# Tuning a small binder against the resolvase N-terminal domain, one variant at a time

Target, the resolvase N-terminal domain from Nocardia: MTFLALGYLRRDVSRRHQHWDESQIRWLAGRLGYNLCKTVALSNRTCDPIQQLIDAVVRLDAEAVVVPSLDHFADRVIPADLLAITDVVTVTPEHTYARWVGDELTELNGT
Starting binder, a 91-residue miniprotein: MILVVTFFDRDGIPREVRRFNADPEKLLASLKEMGVDLSKESELFREIVRRELNSPDQLLHRFLTLLMRLIAARDGYRGVRLRYEPGPEEQ

Here is the predicted structure of the unmutated complex.
Amino acid sequence: MTFLALGYLRRDVSRRHQHWDESQIRWLAGRLGYNLCKTVALSNRTCDPIQQLIDAVVRLDAEAVVVPSLDHFADRVIPADLLAITDVVTVTPEHTYARWVGDELTELNGT
Amino acid sequence: MILVVTFFDRDGIPREVRRFNADPEKLLASLKEMGVDLSKESELFREIVRRELNSPDQLLHRFLTLLMRLIAARDGYRGVRLRYEPGPEEQ
């Protein structure tokens, strides 16, 4: 049974450590039981980088996105649209942010 | 191995932290104390670990992530963060 993951990083954040960051993404994805399809490496010149990442997640039906750290997201916040559709895993510190519970599940709990 | 779970409210504010021993028997006992009874699933859980994985940790992570999302839904939380710590040996 194979669970697909995508790596994600911004080249302007990784800078000289991009190869190290890619290696760490691959290592952690494997350790947690994911099959890493590829790492999406974008720059500050990329138009709407989060939408490009979301499109890749949907196209590949990825179970998780693995990033070097929250520094690769604006304001160190995981975009709501991304976390709505996939888990996000950080390498440093090693955390797994599970995709958000939908409002429909909250309604079923009678609140 | 200790699983540390942070539950976040709808505004993204951490509201609760729970610690679970990731050992299957102890985990099932802790879940039962919370009102989550997986006793019938415990043999299936062990069987999956035995048959389907190159590493038990790989299946366990995905199962734990799903399970904690379900608990979050039950308790009215929106977000979940998992991390692992070494067990009591380091205490």

Resolvases are enzymes that cut and rejoin DNA. Everything below, both the structures and the verdicts on binding, comes from computed prediction and not from any experiment.

The site on the target has three parts. One is a nonpolar and aromatic patch made by F3, L32 and Y34, with the acidic residue E63 close by. The second is an edge strand, H95 to Y97, which runs on into the loop A98 to G102. The third is a helix that offers E104, L105, E107 and L108. The starting binder meets this surface mainly with its third helix and third strand. On the helix, H61 sits against the target's L32, Y34 and T96, R62 pairs its positive charge with E63 and D87, and R69 reaches the loop at A98 and R99. On the strand, R78, V80 and L82 pair backbone to backbone with the target's V101, A98 and T96, while R81 and R83 lie against H95.

Each variant below is built on the baseline, meaning the best design so far. For each one, try to guess the result from the swap before reading on.

Variant 1 makes one swap, L82Q, in the middle of the binder's third strand. It is predicted to leave binding about unchanged, so the starting design stays the baseline. L82 pairs with the target's T96 through its backbone, and Q82 keeps that pairing. Elsewhere H61 loses its hydrogen bond to T96 and R62 its salt bridge with D87, with no clear predicted cost. The likely reason for the tie is that position 82 contributes mostly through its backbone, which the swap leaves in place.

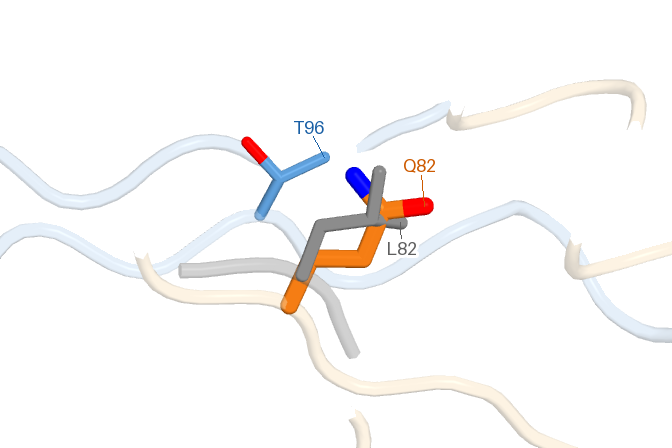
Close-up of L82Q beside the target's T96, with the old side chain in gray, the new one in orange and the target in blue. In every panel, a dashed line is a polar contact in that particular model; some don't hold up in repeat predictions, and the text doesn't count them.

Variant 2 pairs R81Y with L82H, two neighbors on the same strand. Together they are predicted to impair binding severely, and the baseline stands. Both R81 and Y81 lie against the target's H95 and Y97, and H82 keeps the backbone pairing with T96 while adding side-chain contact to it. On paper, little is lost at either position. One possible factor is the loss of arginine's positive charge at 81, but the two swaps came together and the contacts do not account for so large a drop.

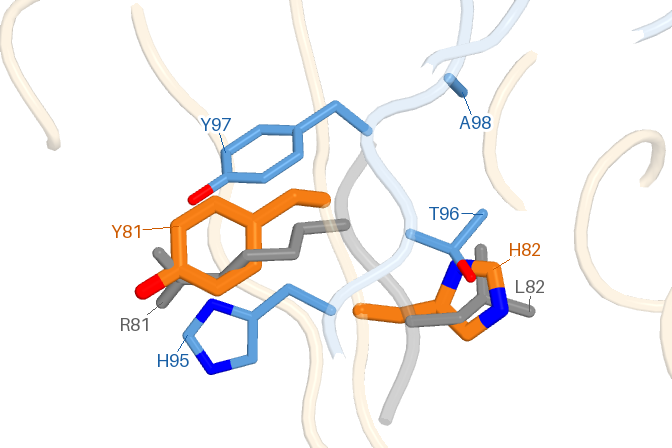
Close-up of R81Y and L82H with the target's H95, T96, Y97 and A98.

Variant 3 combines D23E, in a loop away from the target, with T65V, on the third helix. The pair is predicted to improve binding, and both swaps are carried into the new baseline. Residue 23 has no steady contact with the target before or after. T65 rests on the target's A98, while V65 makes only light contact with D87, T96 and A98. A nonpolar side chain may suit the neighborhood of A98 better than a hydroxyl does, though the contacts themselves look no stronger, and the gain cannot be assigned to either swap alone.

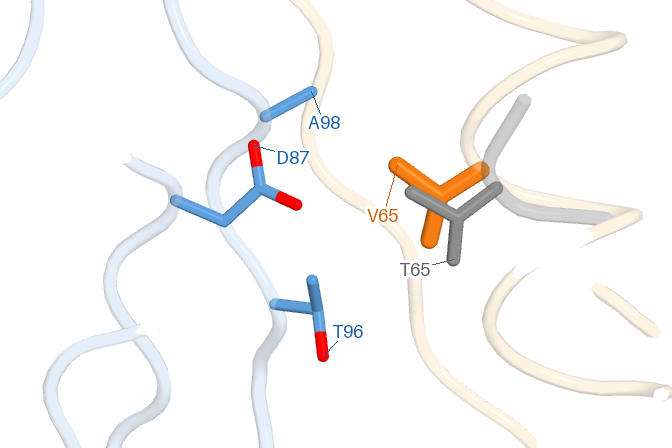
Close-up of T65V with the target's D87, T96 and A98.

Variant 4 returns to position 82 with L82V. Binding is predicted to stay about the same, so the baseline does not change. V82 keeps the backbone pairing with the target's T96, just as Q82 did. The result fits the earlier inference: a shorter nonpolar side chain, like a polar one, makes little difference where the backbone makes the contact.

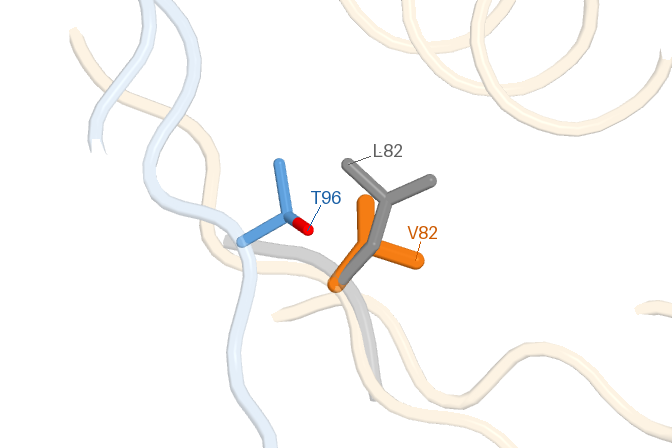
Close-up of L82V beside the target's T96.

Variant 5 brings in G79K and Y84F, both on the third strand. This pair is predicted to impair binding badly, and the baseline is kept. G79 has no steady contact with the target, whereas K79 lies against W100. Y84 grazes the target's E94, and F84 loses even that. L59 also gives up its contact with F3. Lysine is a large addition where glycine has no side chain at all, so crowding is a plausible cause, but the two swaps are not separated. The new contact with W100 is clearly no guarantee of better predicted binding.

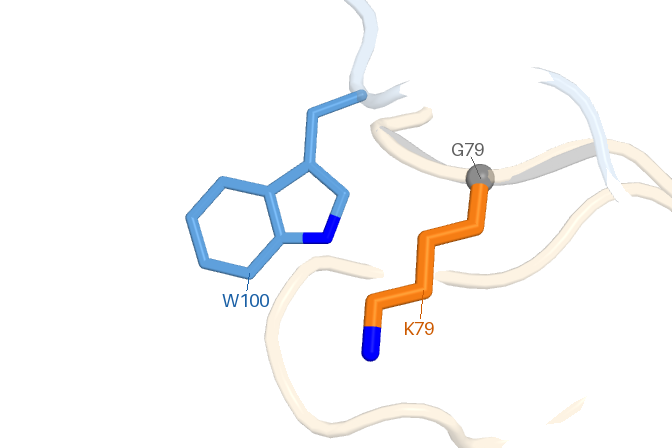
Close-up of G79K with the target's W100.

Variant 6 tests R62W on the third helix. The prediction is a tie, and the baseline keeps R62. Both arginine and tryptophan rest against the target's F3. Tryptophan gives up a positive charge in a region that includes the acidic E63, but its aromatic ring is a natural partner for phenylalanine, which may balance the loss. Some contacts elsewhere disappear too, including a hydrogen bond from R69 to the backbone of W100.

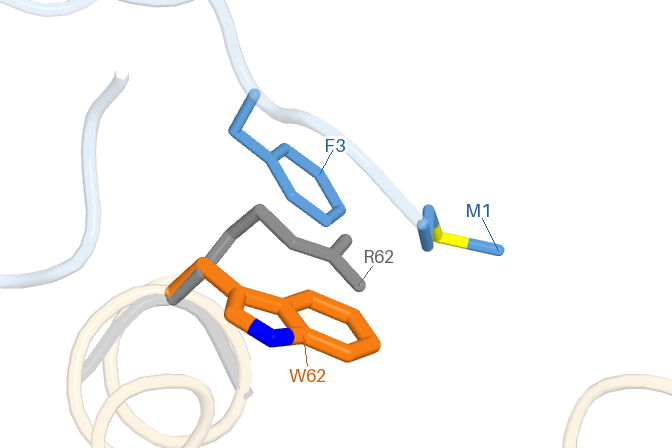
Close-up of R62W with the target's M1 and F3.

Variant 7 is a single swap, A72Q, further along the same helix. It is predicted to impair binding by a wide margin, so A72 remains in the baseline. The small alanine only brushes the target's V101, while Q72 presses firmly against it. At the same time R69 loses its side-chain hydrogen bonds to the backbones of R99 and W100. The likely reading is that this spot has room for a small residue and a longer one disturbs its surroundings.

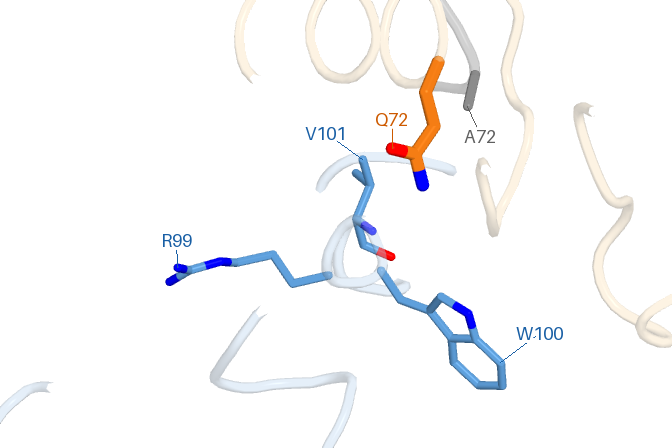
Close-up of A72Q with the target's R99, W100 and V101.

Variant 8 joins H61A, on the third helix, with R83S, on the third strand. The two are predicted to impair binding strongly, and neither is kept. H61 lies against the target's L32, Y34 and T96 and hydrogen-bonds to T96, whereas A61 retains only a light touch on L32. At 83, serine still meets H95 as arginine did. Alanine has neither the ring nor the polar groups of histidine, so the change at 61 is the more visible loss, although R83S may also contribute.

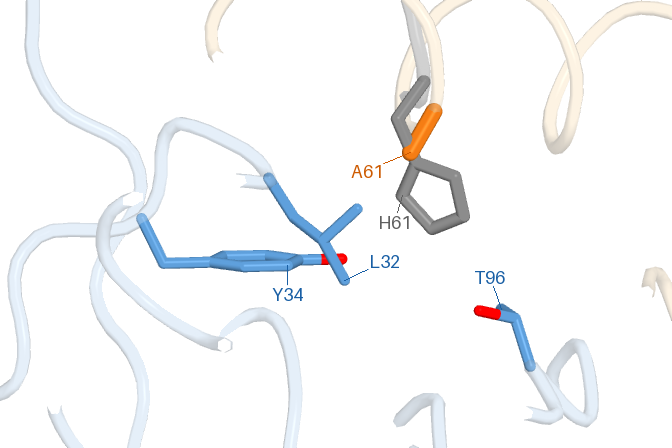
Close-up of H61A with the target's L32, Y34 and T96.

Variant 9 couples R62F with A73I, both on the third helix. It is predicted to impair binding, and the baseline holds. F62 still rests on the target's F3. At 73, alanine sits against L105, while isoleucine meets W100 instead, and the whole binder shifts on the target. Isoleucine's extra bulk may be part of the reason, since an aromatic residue at 62 was tolerated in R62W, but phenylalanine was never tried there alone.

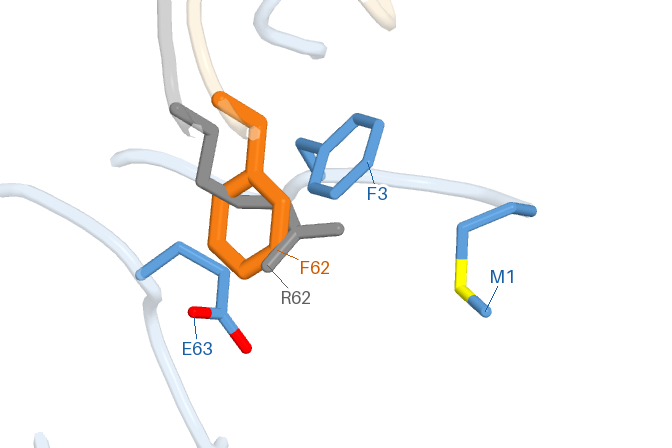
Close-up of R62F with the target's M1, F3 and E63.

Variant 10 carries L59N, in the loop before the third helix, and G87S, near the binder's tail. Together they are predicted to improve binding, and both join the baseline. L59 rests on the target's F3. N59 does the same and adds a side-chain hydrogen bond to the backbone of L32. Residue 87 has no steady contact in either form. On the second helix, L44 now meets the target's E107 and L108, and F45 meets L108. Asparagine's ability to hydrogen-bond, which leucine lacks, is a reasonable explanation, though G87S cannot be ruled out as a contributor.

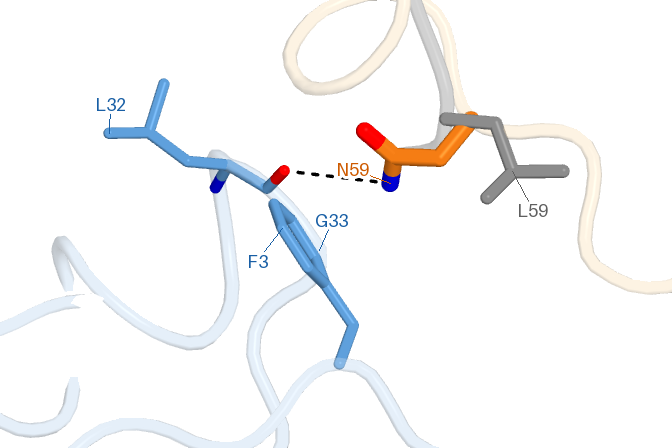
Close-up of L59N with the target's F3, L32 and G33.

Variant 11 swaps A73E and R74K at the end of the third helix. The pair is predicted to impair binding, so the baseline stays. In the current baseline A73 nestles against the target's V101, L105 and L108, and E73 keeps only V101. R74 touches T111, which K74 does not. The contacts of L44 and F45 with the target's helix vanish as well. A negative charge is probably a poor match for that nonpolar cluster, but R74K may share the blame.

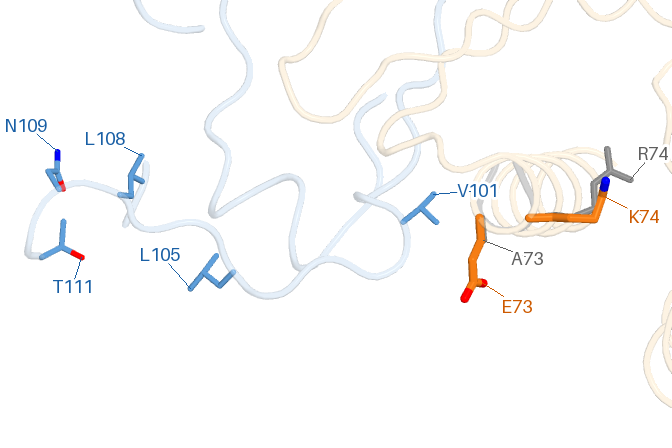
Close-up of A73E and R74K with the target's V101, L105, L108, N109 and T111.

Variant 12 puts F45W on the second helix and R69F on the third. It is predicted to impair binding, and both swaps are dropped. R69 hydrogen-bonds to the backbones of the target's R99 and W100 and forms a salt bridge with E104, despite lying near the like charge of R99. F69 replaces all this with contact to W100. W45 loses F45's hold on L108, and the binder shifts. Phenylalanine cannot supply arginine's charge or hydrogen bonds, which is a likely part of the loss.

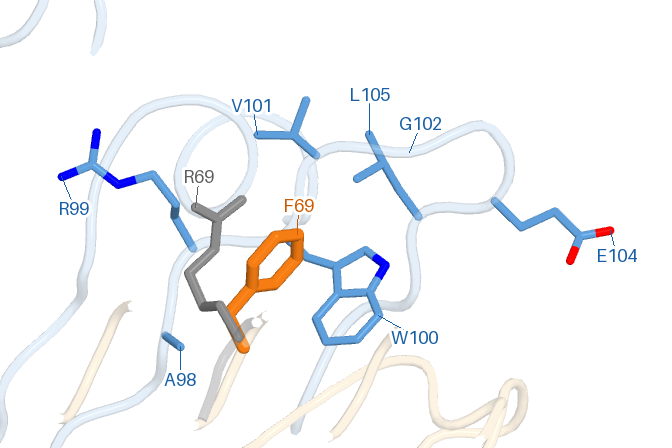
Close-up of R69F with the target's A98, R99, W100, V101, G102, E104 and L105.

Variant 13 cuts two side chains down to alanine, F45A and R78A. Binding is predicted to be impaired, and the baseline is unchanged. A45 no longer reaches the target's L108. A78 still meets W100 and keeps its backbone pairing with V101, so the visible damage lies mostly elsewhere, including the loss of N59's hydrogen bond to L32. Alanine is probably too small to fill phenylalanine's place, but the effect of R78A is not isolated.

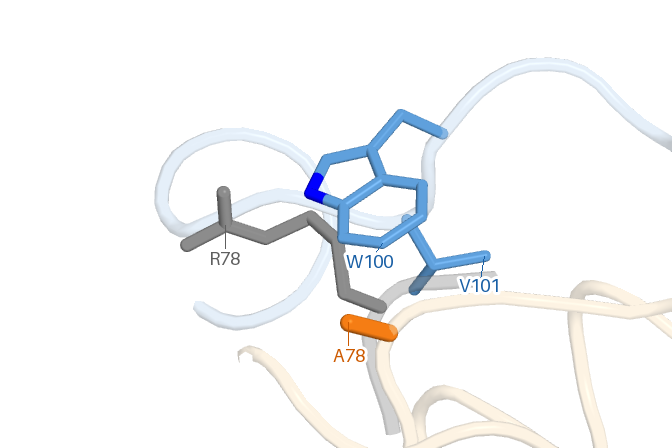
Close-up of R78A with the target's W100 and V101.

Variant 14 tries F45Y together with R74W. It is predicted to impair binding, and the baseline remains. Y45 still lies against the target's L108. W74 leaves T111, settles on N109 and hydrogen-bonds to it through its own backbone. H61 trades its hydrogen bond to Y34 for one to T96 and loses contact with F3, while L44 lets go of E107. With gains and losses this mixed, the contacts give no clear reason for the result.

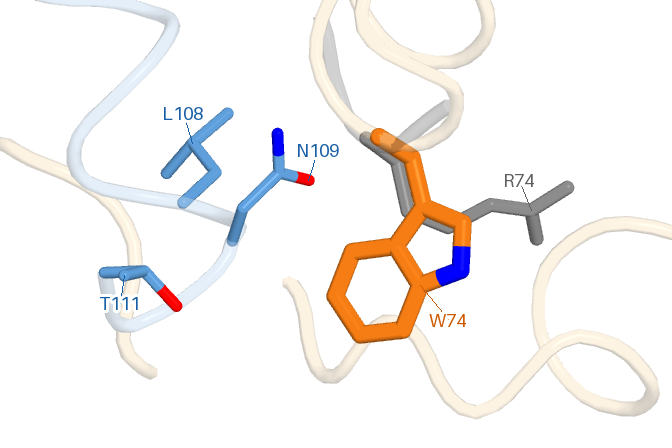
Close-up of R74W with the target's L108, N109 and T111.

Variant 15 pairs S55D, in a loop, with R81M, on the third strand. The outcome is again predicted to impair binding, and neither swap is kept. Residue 55 has no steady contact either way, and M81 lies against the target's H95 and Y97 just as R81 does. L44 and F45 lose their contacts with the target's helix. As with R81Y, contact at 81 survives while the positive charge goes, so that charge may matter. Both tests of the position came with a second swap, however.

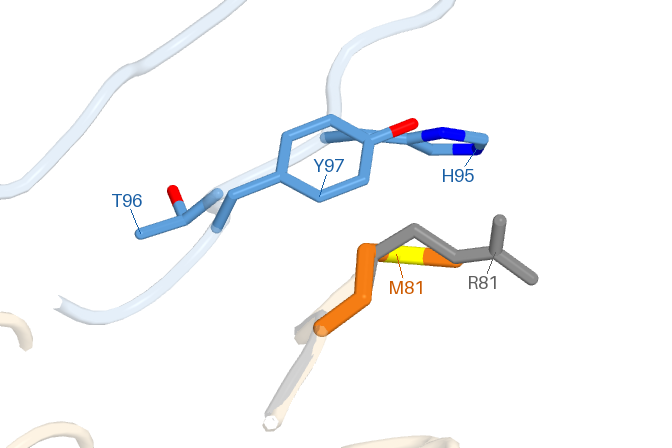
Close-up of R81M with the target's H95, T96 and Y97.

Variant 16 shortens two side chains, L44V on the second helix and R69V on the third. It is predicted to impair binding, and the baseline keeps both originals. V44 does not reach the target's E107 and L108. V69 only skims A98, R99 and W100, without the hydrogen bonds or the salt bridge to E104, and the binder shifts. Valine is short and uncharged, so it probably cannot do arginine's work here, much as phenylalanine could not.

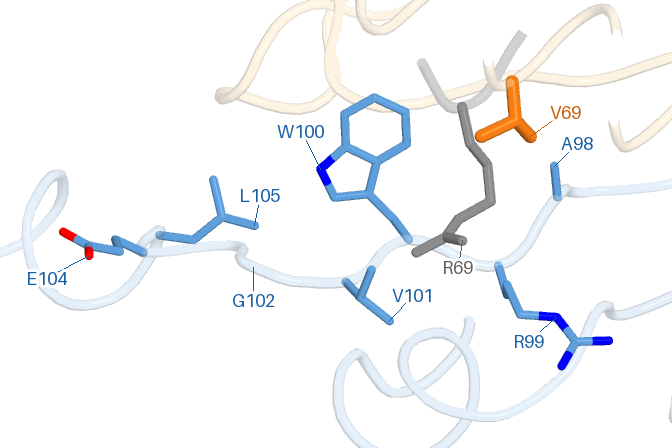
Close-up of R69V with the target's A98, R99, W100, V101, G102, E104 and L105.

Variant 17 enlarges two positions on the third helix with L70Y and A72W. The combination is predicted to impair binding severely, and the baseline stands. L70 sits firmly on the target's L105, while Y70 makes only light contact with L105, L108 and N109. W72 gains contact with W100, yet the second helix loses its hold on E107 and L108. Bulk at 72 is a likely problem, in line with A72Q, though L70Y may add to it.

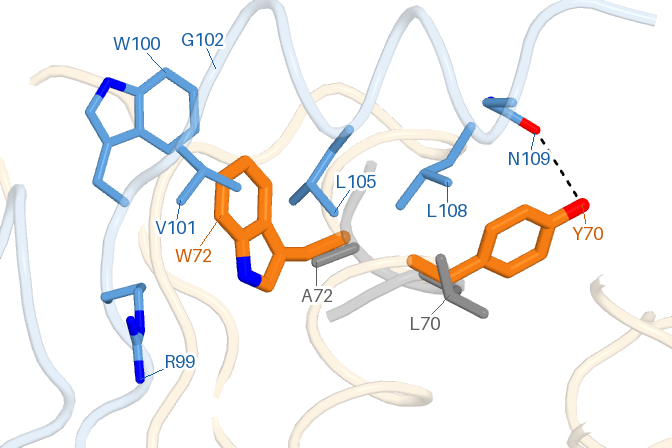
Close-up of L70Y and A72W with the target's R99, W100, V101, G102, L105, L108 and N109.

Variant 18 makes a single swap, Q58F, in the loop before the third helix. It is predicted to improve binding, and F58 enters the baseline. Neither glutamine nor phenylalanine has a steady contact with the target in this setting, and H61 even loses its contact with F3. The contacts therefore do not explain the gain, which is credited to the swap only because nothing else changed.

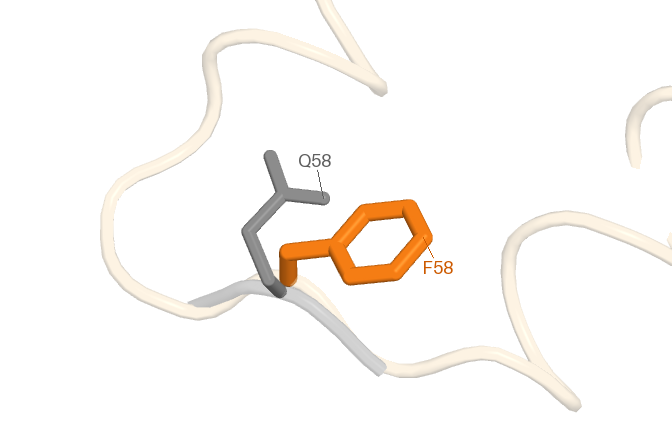
Close-up of Q58F, where no target residue is close enough to be drawn.

The best design overall is the one that now carries D23E, Q58F, L59N, T65V and G87S. It is predicted to bind far better than the starting design, and its modelled interface is a confident one.

Final binder: MILVVTFFDRDGIPREVRRFNAEPEKLLASLKEMGVDLSKESELFREIVRRELNSPDFNLHRFLVLLMRLIAARDGYRGVRLRYEPSPEEQ

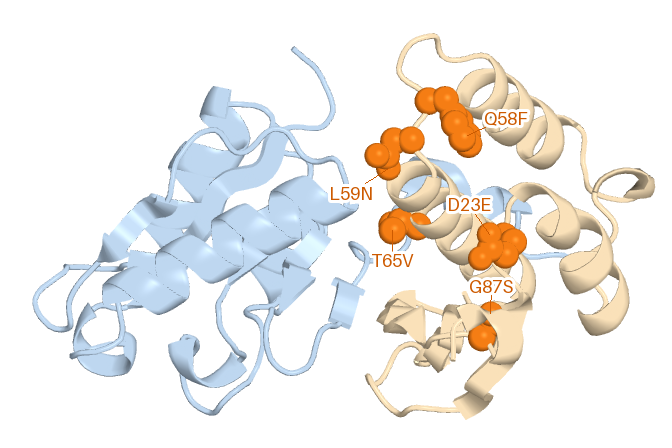
The whole final complex, with the target in pale blue, the binder in pale orange and the side chains that differ from the start as orange spheres.

What does this target want from a binder? The predictions favor a third strand that pairs with the target's edge through the backbones of R78, V80 and L82. Position 82 tolerates glutamine or valine, so its side chain seems to matter little, although histidine was part of a poor pair. At 81, an arginine beside H95 and Y97 is the safer choice.

On the third helix, they favor histidine at 61, facing L32, Y34 and T96, and arginine at 69, where it can hydrogen-bond to the loop and pair with E104. Position 62 accepts arginine or tryptophan against F3. Small residues look best at 72 and 73, beside V101 and the leucines of the target's helix, and leucine is favored at 70. Valine at 65 and asparagine at 59 both appear in improved designs, each alongside a second swap. On the second helix, L44 and F45 suit the nonpolar L108, and none of the replacements tried there belonged to a better variant.

The things to avoid are bulk at 72, probably a negative charge at 73, loss of the charged, hydrogen-bonding side chain at 69, and perhaps any side chain at 79. Several of these lessons rest on paired swaps and remain tentative. Two broader ones are firmer. A new contact does not ensure better predicted binding, as A72Q shows, and a helpful swap such as Q58F may touch nothing on the target at all.